Target, mitomycin resistance protein from bacteria (possibly one domain of it): MATETRQLGDLISVGPAMLRDFEMLGIRSVVQLAEQDPRRMFERLGRKRGQRQDPCVLDTFCAAVAQARNPRLPPEQCQWWYWSRKRKSAK
Starting binder and first template, a nanobody numbered sequentially along its chain: QVQLVESGGGLVQAGDSLRLACAASGITIYNYAVGWFRQAPGKEREYIARIAALSDSTYYADSVKGRYTISRDNAKNTAYLQMNSLKPEDTANYYCAAGIGGLDSGSEHTVDYWGQGTQVTVSS

Backbone model:
């Protein structure tokens, strides 16, 4: 039986600010994070804070959720700037 | 472990210039938005300047625009705040801050790391 042993703070691109965001969103574990949609997290955070958040926050949510879903995620996809580049080039 | 260490504060006369430095360790400063906040006694902390992650895009608060310049030296892993034409109302404790989320709104929510602060006192 697979057991998740990582803490949220173990994820690459997840620093103290992101941990506070997870607390505000009620996300307390890697298992919970794996169930989330980064776009909806970003929108929910904006509503809770009463303002649109920096788009880099969405990029970091993407990196974090991808890692939560795949413990063997390629290292480049663990970096928030990988997702920033994808977002900017999708126009 | 991540550290941001400010230096360059002091006592100066109105009209003088000062250059603050924020030396980073434990992170690569280019990958973070780096900003400066200041707090005068009895006042809320004010967001005054920022240089964006992964670019040279800058922001300045109206209170310092035209007088302050933020820059970054990636080789030295250090950000700088050049403060010109200083006024007594610039007197404050100045804090360096770094965060992955761009600091665009000046929201302290996006700050990952704070420096301990350096005092700037401008006498009339």

Every structure and outcome below is a structure prediction model's opinion of the interface, computed and never measured in a lab.

### Variant 1: Ser107Asn with Val111Ser

Problem: Could Ser107Asn and Val111Ser, both in the binder's CDR3, give it a tighter hold on the target?

Solution: No, a much looser hold is predicted, and the template stays as it is. In the template, Ser107 only grazes target Gln51, while the backbone of Val111 hydrogen-bonds to target Arg20. In the variant, the model cannot place either new residue with confidence. Serine is smaller and more polar than valine, which may matter, but the lost bond belongs to the backbone, so the contacts leave the cause open.

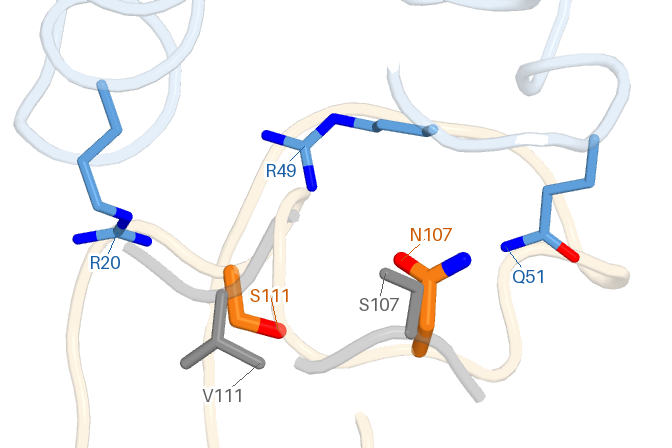
Val111Ser and Ser107Asn near target residues Arg20, Arg49 and Gln51, with the old side chains gray, the new ones orange and the target blue. Each close-up shows one of several predicted models, with close polar atoms joined by dashes; the text follows the consensus of the predictions, so the two can differ.

### Variant 2: Gly101Lys with Asp112Phe

Problem: In a hypothetical where the template acquires Gly101Lys and Asp112Phe, both in CDR3, which direction would binding move?

Solution: Downward, most likely, and by a large predicted margin; the template is unchanged. Gly101 lightly brushes target Asp54, Cys56 and Val57. Asp112 does more: it sits against target Pro16, and its side chain hydrogen-bonds to the backbone of Ala17. Neither replacement gets a reliable position. A likely reason is that phenylalanine's side chain cannot form the hydrogen bond that aspartate makes.

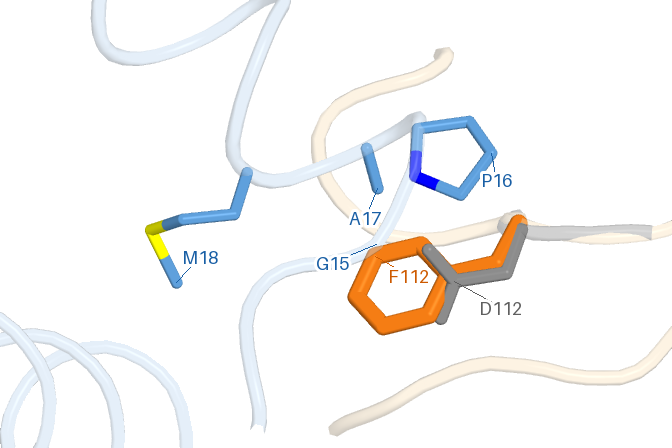
Asp112Phe, with the variant laid onto the earlier design's pose, near target residues Gly15, Pro16, Ala17 and Met18.

### Variant 3: Ile100Gln with Asp112Glu

Problem: Would you kindly tell me whether the variant with Ile100Gln and Asp112Glu, again in CDR3, is a gain or a loss for binding, in your view?

Solution: Seemingly a loss, and a large one by prediction, so neither edit is kept. The template's Ile100 rests on target Ser13 and Trp80, and Asp112 holds Pro16 and the backbone of Ala17. The model is unsure where both new side chains go. Glutamine probably suits the surface of Trp80 less well, being polar where isoleucine is greasy. Glutamate keeps the negative charge but is longer, and its share of the loss is unknown.

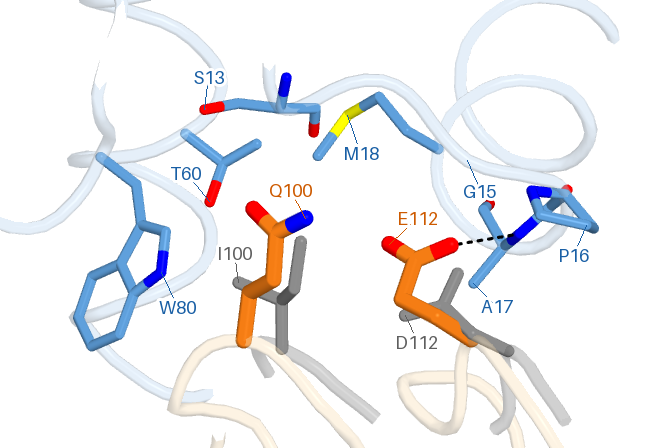
Ile100Gln and Asp112Glu near target residues Ser13, Gly15, Pro16, Ala17, Met18, Thr60 and Trp80.

### Variant 4: Gly101Ser with Gly102Asp

Problem: Could the neighboring CDR3 edits Gly101Ser and Gly102Asp give the binder a tighter hold on the target?

Solution: No, the prediction is a looser hold, and the template stands. Yet contacts appear: Ser101 now touches target Cys56, Asp102 reaches Cys56 and Trp80, and the binder's His109 gains a hydrogen bond to Gln53. Against that, Asn31 in CDR1 loses its contact with Trp81. The tally does not explain the result, though a new negative charge in a region that includes target Asp54 may carry a cost.

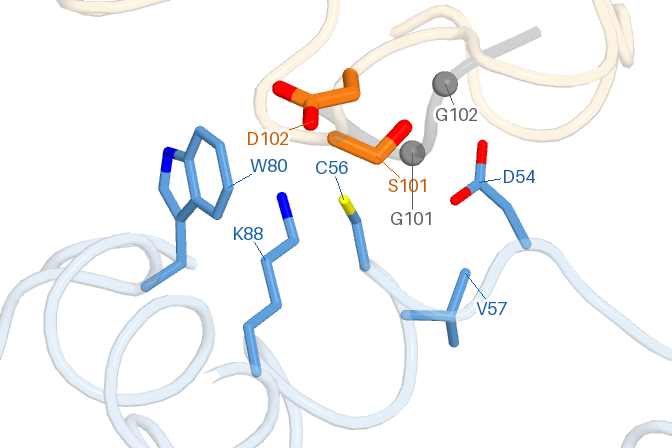
Gly102Asp and Gly101Ser near target residues Asp54, Cys56, Val57, Trp80 and Lys88.

### Variant 5: Ile100Thr with Val111Ile

Problem: If the template acquires Ile100Thr and Val111Ile in CDR3, which direction would binding move?

Solution: Downward, most likely; the predicted loss is plain, and the template remains. Ile100's contacts with target Ser13 and Trp80 and the backbone hydrogen bond from Val111 to Arg20 are no longer confidently modelled. Threonine is smaller and more polar than isoleucine, so it probably offers Trp80 less greasy surface. Val111Ile is a milder change, but nothing here separates its effect.

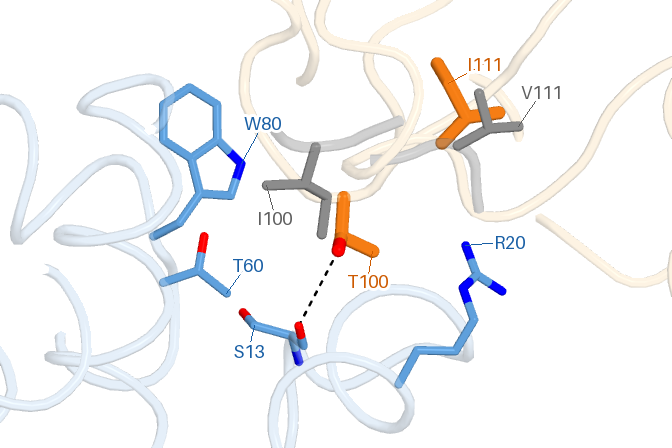
Ile100Thr and Val111Ile near target residues Ser13, Arg20, Thr60 and Trp80.

### Variant 6: Ala53Phe with Asp104Arg

Problem: Is the variant with Ala53Phe in CDR2 and Asp104Arg in CDR3 a gain or a loss for binding, in your view?

Solution: Seemingly a loss, a plain one in the model's ranking, so the template carries on. On paper the edits look helpful. Phe53 covers both Trp80 and Trp81 of the target, where Ala53 meets only Trp80. Asp104 places a negative charge near the target's negative Asp54, whereas Arg104 brings a positive one and adds a backbone hydrogen bond. However, the binder's Leu54 loses Trp80. The contacts do not settle why the total falls.

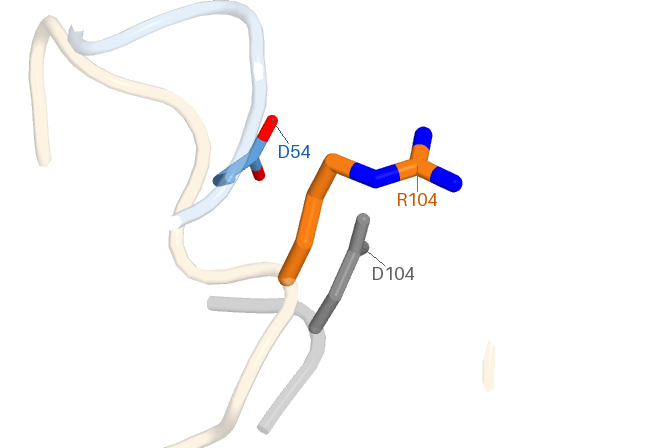
Asp104Arg near target residue Asp54.

### Variant 7: Leu54Val with Gly102Asp

Problem: Could Leu54Val in CDR2, together with Gly102Asp in CDR3, give the binder a tighter hold on the target?

Solution: No, a much looser hold is expected, and neither edit is carried forward. Leu54 lies against both target tryptophans, Trp80 and Trp81, while Gly102 merely skims Asp54. After the edits, neither position is modelled with confidence. Valine is greasy like leucine but shorter, so it may cover the tryptophans less fully. Asp102 could also contribute, and this pair cannot divide the blame.

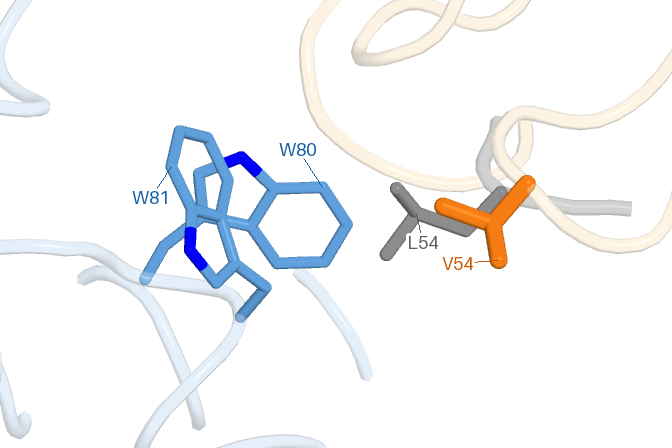
Leu54Val, with the variant laid onto the earlier design's pose, near target residues Trp80 and Trp81.

### Variant 8: Asn31Leu with Ser107Asn

Problem: Suppose the template acquires Asn31Leu in CDR1 and Ser107Asn in CDR3. Which direction would binding move?

Solution: Downward, most likely, with a plain predicted loss; the template holds. The contacts hardly change. Asn31 and its replacement Leu31 both lie on target Trp81, and Asn107 makes only faint contact with Gln51 and Gln53, where Ser107 has just a faint touch on Gln51. Nothing in this picture accounts for the drop. A greasier side chain beside a tryptophan is not automatically an improvement.

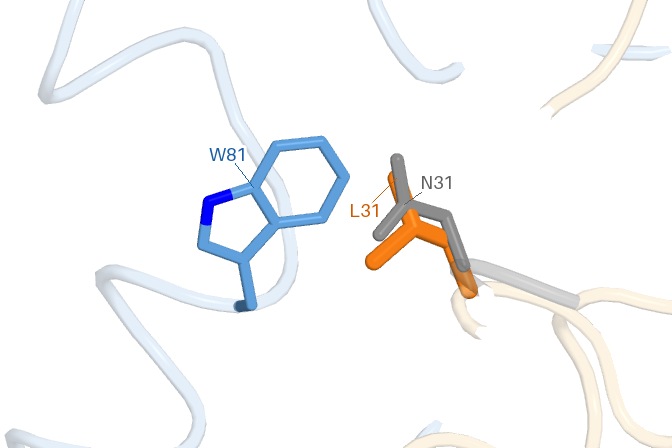
Asn31Leu near target residue Trp81.

### Variant 9: Leu54Pro with Gly102Asp

Problem: Would you kindly say whether the variant with Leu54Pro in CDR2 and Gly102Asp in CDR3 is a gain or a loss for binding?

Solution: Seemingly neither; the model calls it a wash, and the template is kept. Pro54 retains target Trp81 but gives up Trp80, which Asp102 now meets. Binder Ser105 gains hydrogen bonds to Asp54, and Asp112 reaches Gly15. In exchange, Asn31 leaves Trp81, Ala53 leaves Trp80, and the backbone of His109 drops its bond to Arg20. These gains and losses plausibly offset one another.

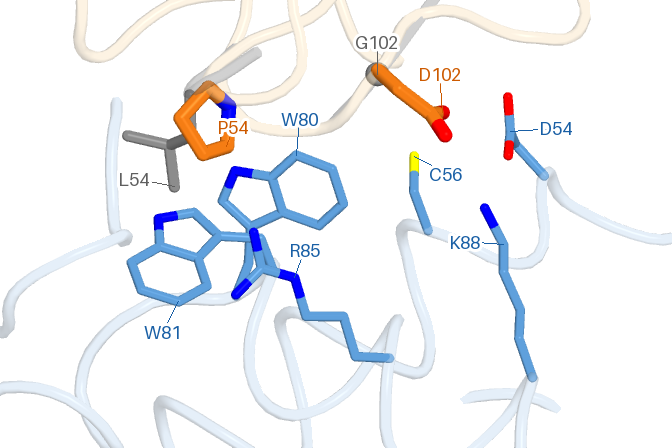
Leu54Pro and Gly102Asp, with the old binder laid onto the new pose, near target residues Asp54, Cys56, Trp80, Trp81, Arg85 and Lys88.

### Variant 10: Gly101Tyr with Asp104Asn

Problem: Could the CDR3 edits Gly101Tyr and Asp104Asn give the binder a tighter hold on the target?

Solution: Yes, a tighter hold is predicted, and both edits enter the template. Gly101 has no side chain to offer; Tyr101 settles among target Ala17, Met18, Asp21, Val57 and Thr60 and hydrogen-bonds to Asp21. Asn104 contacts Asp54 and hydrogen-bonds to it, where Asp104 had set two negative charges close together. Filling the pocket and removing that repulsion both probably help, though the edits are not tested apart.

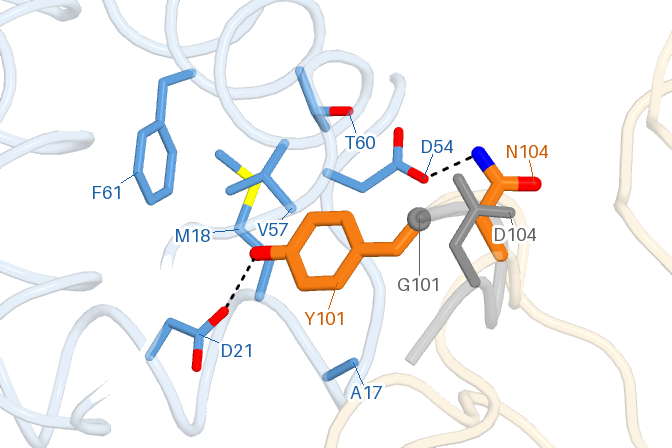
Gly101Tyr and Asp104Asn near target residues Ala17, Met18, Asp21, Asp54, Val57, Thr60 and Phe61.

### Variant 11: Tyr101Leu with Asp112Gln

Problem: In a hypothetical where the updated template acquires Tyr101Leu and Asp112Gln in CDR3, which direction would binding move?

Solution: Downward, most likely, and far down by prediction; Tyr101 and Asp112 stay. Tyr101 has its pocket and its bond to target Asp21, while Asp112 touches Gly15 and Pro16 and hydrogen-bonds to the backbone of Ala17. Neither substitute finds a trustworthy position. Leucine is greasy but has no hydroxyl or aromatic ring, a likely handicap here. Glutamine also removes the charge at 112, so the damage may be shared.

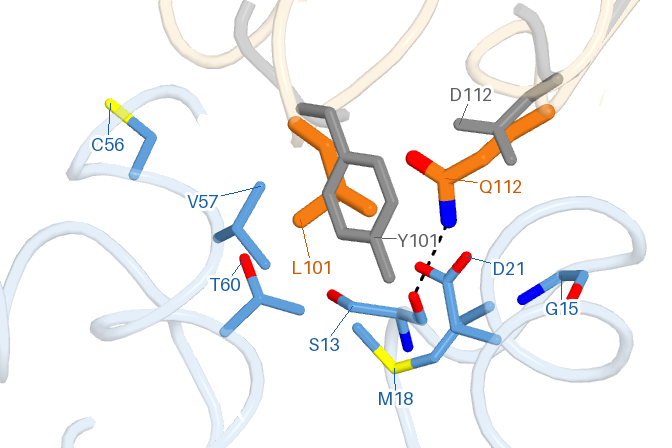
Tyr101Leu and Asp112Gln near target residues Ser13, Gly15, Met18, Asp21, Cys56, Val57 and Thr60.

### Variant 12: Ile100Leu with Thr110Tyr

Problem: Is the variant with Ile100Leu and Thr110Tyr, both in CDR3, a gain or a loss for binding, in your view?

Solution: Seemingly a loss, plainly so in the model's ranking, and the template does not change. Leu100 keeps the same target neighbors as Ile100, Ser13 and Trp80. Thr110 has only a slight touch on Ala17, whereas Tyr110 hydrogen-bonds to Gln53 and lies on Val57. The variant therefore looks richer in contacts yet ranks lower, and the contacts do not say why.

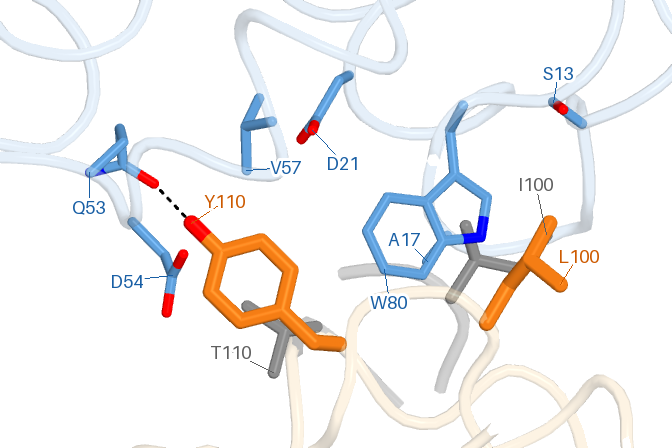
Ile100Leu and Thr110Tyr near target residues Ser13, Ala17, Asp21, Gln53, Asp54, Val57 and Trp80.

### Variant 13: Tyr101Phe with Asn104Asp

Problem: Could Tyr101Phe and Asn104Asp, in CDR3, give the binder a tighter hold on the target?

Solution: No, a much looser hold is predicted, and the template keeps Tyr101 and Asn104. Phe101 leaves the pocket and only skims target Asp54. Asp104 again puts a negative charge near Asp54 in place of asparagine's hydrogen bond. Phenylalanine differs from tyrosine only by lacking the hydroxyl, so losing the bond to Asp21 probably hurts, but the returning charge clash may hurt as well.

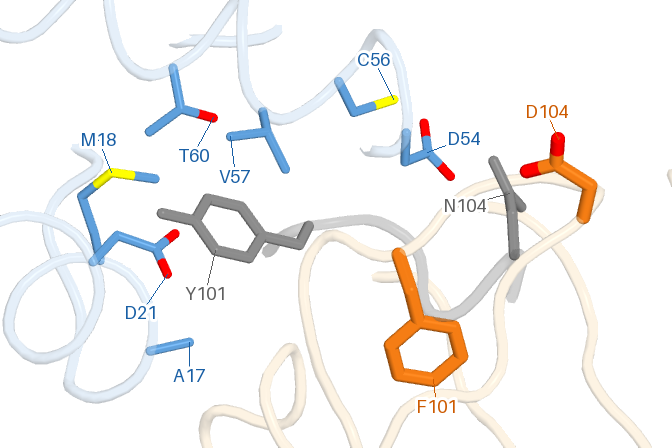
Tyr101Phe and Asn104Asp near target residues Ala17, Met18, Asp21, Asp54, Cys56, Val57 and Thr60.

### Variant 14: Leu54Gly with Thr110Tyr

Problem: If the template acquires Leu54Gly in CDR2 and Thr110Tyr in CDR3, which direction would binding move?

Solution: Downward, most likely, a plain loss by prediction; neither edit is adopted. Gly54 retains a trace of contact with target Trp81 and loses Trp80. Tyr110 hydrogen-bonds to Gln53 and to the backbone of Asp54, and also touches Val57. Ala53 gains Trp81, and His109 gains a bond to Asp21. Glycine has no greasy side chain to lay on the tryptophans, which may outweigh these additions.

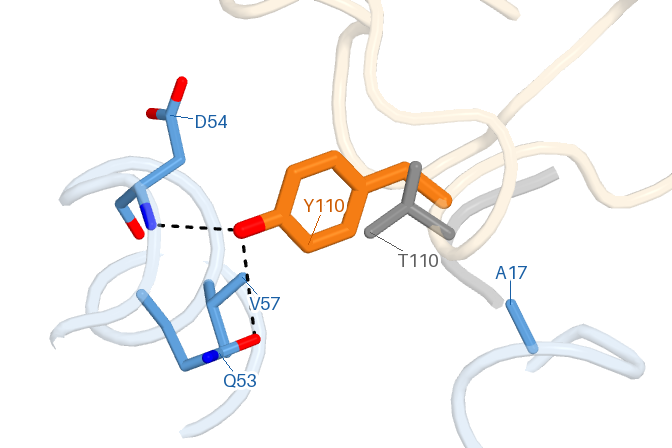
Thr110Tyr near target residues Ala17, Gln53, Asp54 and Val57.

### Variant 15: Glu108Trp with His109Asp

Problem: Would you kindly tell me whether the variant with Glu108Trp and His109Asp, in CDR3, is a gain or a loss for binding?

Solution: Seemingly a loss, a large one by prediction, so the template stays put. Glu108 has no lasting contact with the target. His109 is busy: its backbone hydrogen-bonds to Arg20, and the residue rests on Arg49 and hydrogen-bonds to Gln53. Neither new residue is placed with confidence. Aspartate's negative charge might be expected to suit the arginines, yet it brings no visible benefit, and the cause remains unclear.

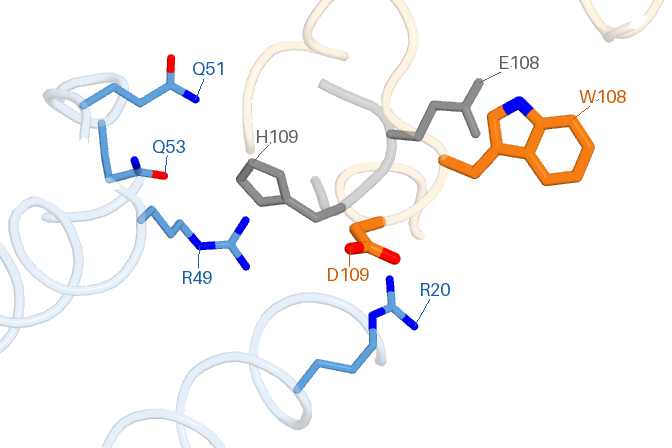
His109Asp and Glu108Trp near target residues Arg20, Arg49, Gln51 and Gln53.

### Variant 16: Ile100Leu with Gly102Pro

Problem: Could Ile100Leu and Gly102Pro, in CDR3, give the binder a tighter hold on the target?

Solution: Yes, a tighter hold is predicted, and both edits join the template. Leu100 keeps target Ser13 but gives up Trp80. Pro102 takes over there, meeting Trp80 and Cys56, where Gly102 has no lasting contact. Proline's greasy ring probably suits the tryptophan. Ile100Leu also appears in a variant that ranks lower, so its own value stays uncertain.

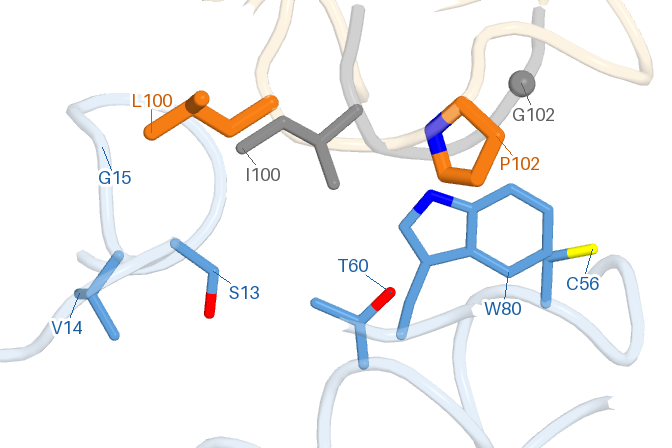
Ile100Leu and Gly102Pro near target residues Ser13, Val14, Gly15, Cys56, Thr60 and Trp80.

### Variant 17: Ala52Arg with Gly99Ser

Problem: In a hypothetical where the template acquires Ala52Arg in CDR2 and Gly99Ser in CDR3, which direction would binding move?

Solution: Upward, most likely; the prediction is a plain gain, and both edits are carried forward. Ala52 has no lasting contact, but the much longer Arg52 lies against target Trp80. Position 99 meets nothing on the target before or after. Asn104 also gains contact with Cys56. A positively charged side chain against an aromatic ring is often favorable, so Arg52 is a plausible contributor, though Ser99 is not ruled out.

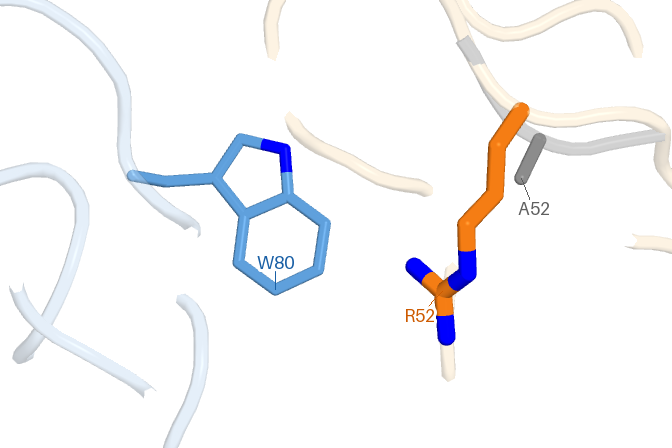
Ala52Arg near target residue Trp80.

### Variant 18: Pro102Leu with Asp112Leu

Problem: Is the variant with Pro102Leu and Asp112Leu, both in CDR3, a gain or a loss for binding, in your view?

Solution: Seemingly a loss, and a large one in the model's view; the template is retained. Pro102 sits on target Cys56 and Trp80, and Asp112 holds Gly15, Pro16 and the backbone of Ala17. Both leucines lack a dependable position. Leucine's side chain cannot replace aspartate's hydrogen bond, a probable part of the loss. What Pro102Leu adds to it cannot be separated.

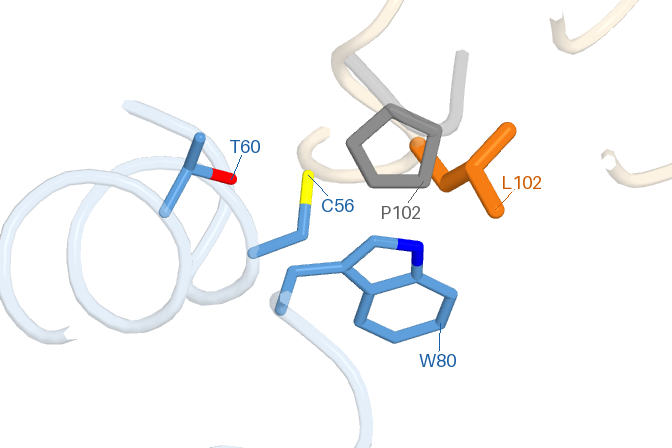
Pro102Leu, with the variant laid onto the earlier design's pose, near target residues Cys56, Thr60 and Trp80.

### Variant 19: Pro102Ser with Ser105Asn

Problem: Could Pro102Ser and Ser105Asn, in CDR3, give the binder a tighter hold on the target?

Solution: No, a much looser hold is predicted, and the template is left alone. Ser102 still meets target Cys56 and Trp80 and even hydrogen-bonds to Asp54. Ser105, however, contacts Asp54 and bonds to it through its backbone, while Asn105 hardly reaches it. Arg52 also loses Trp80, and Asn104 loses Cys56. The bulkier asparagine may disturb this stretch, but losing proline could matter too.

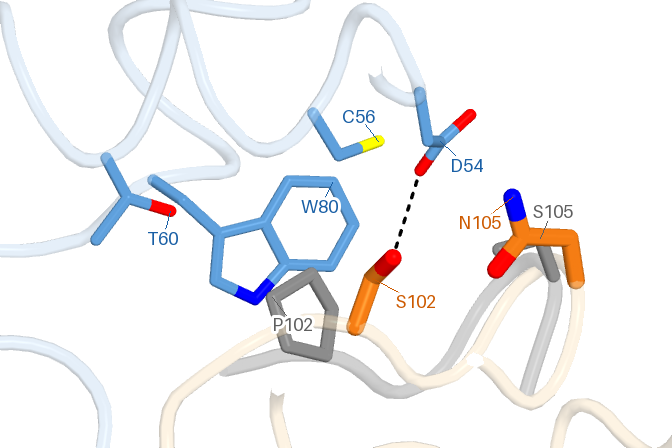
Pro102Ser and Ser105Asn near target residues Asp54, Cys56, Thr60 and Trp80.

### The best design and what the target wants

The best design is the template after Ala52Arg and Gly99Ser, which also carries Ile100Leu, Gly101Tyr, Gly102Pro and Asp104Asn. It is predicted to bind far better than the start: QVQLVESGGGLVQAGDSLRLACAASGITIYNYAVGWFRQAPGKEREYIARIRALSDSTYYADSVKGRYTISRDNAKNTAYLQMNSLKPEDTANYYCAASLYPLNSGSEHTVDYWGQGTQVTVSS

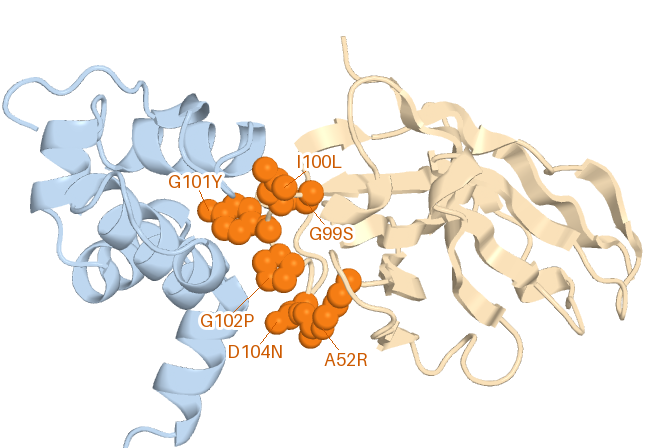
The whole final complex, with the target pale blue, the binder pale orange and the side chains that differ from the start shown as orange spheres.

The predictions favor a tyrosine at binder position 101, in the pocket formed by target Ala17, Met18, Val57 and Thr60 and within reach of Asp21. Leucine and phenylalanine there both accompany large losses, each alongside a second edit.

Position 112 favors aspartate, which bonds to the backbone of Ala17. Phenylalanine, glutamate, glutamine and leucine all appear in variants that fall far behind, though never alone.

The target's Trp80 and Trp81 favor greasy or flat-lying partners: leucine at 54, proline at 102 and, plausibly, arginine at 52. Position 100 seems to want a greasy side chain; glutamine and threonine both come with losses, while leucine has a mixed history.

Near target Asp54, a neutral asparagine at 104 looks better than aspartate, and Ser105 is best left in place. Arginine at 104 does not pay off in its one pairing, despite its opposite charge.

What to avoid, on these predictions, is extra negative charge near Asp54, changes at His109 or Val111, and tyrosine at 110. Above all, avoid counting contacts as proof: several variants gain them and still rank lower.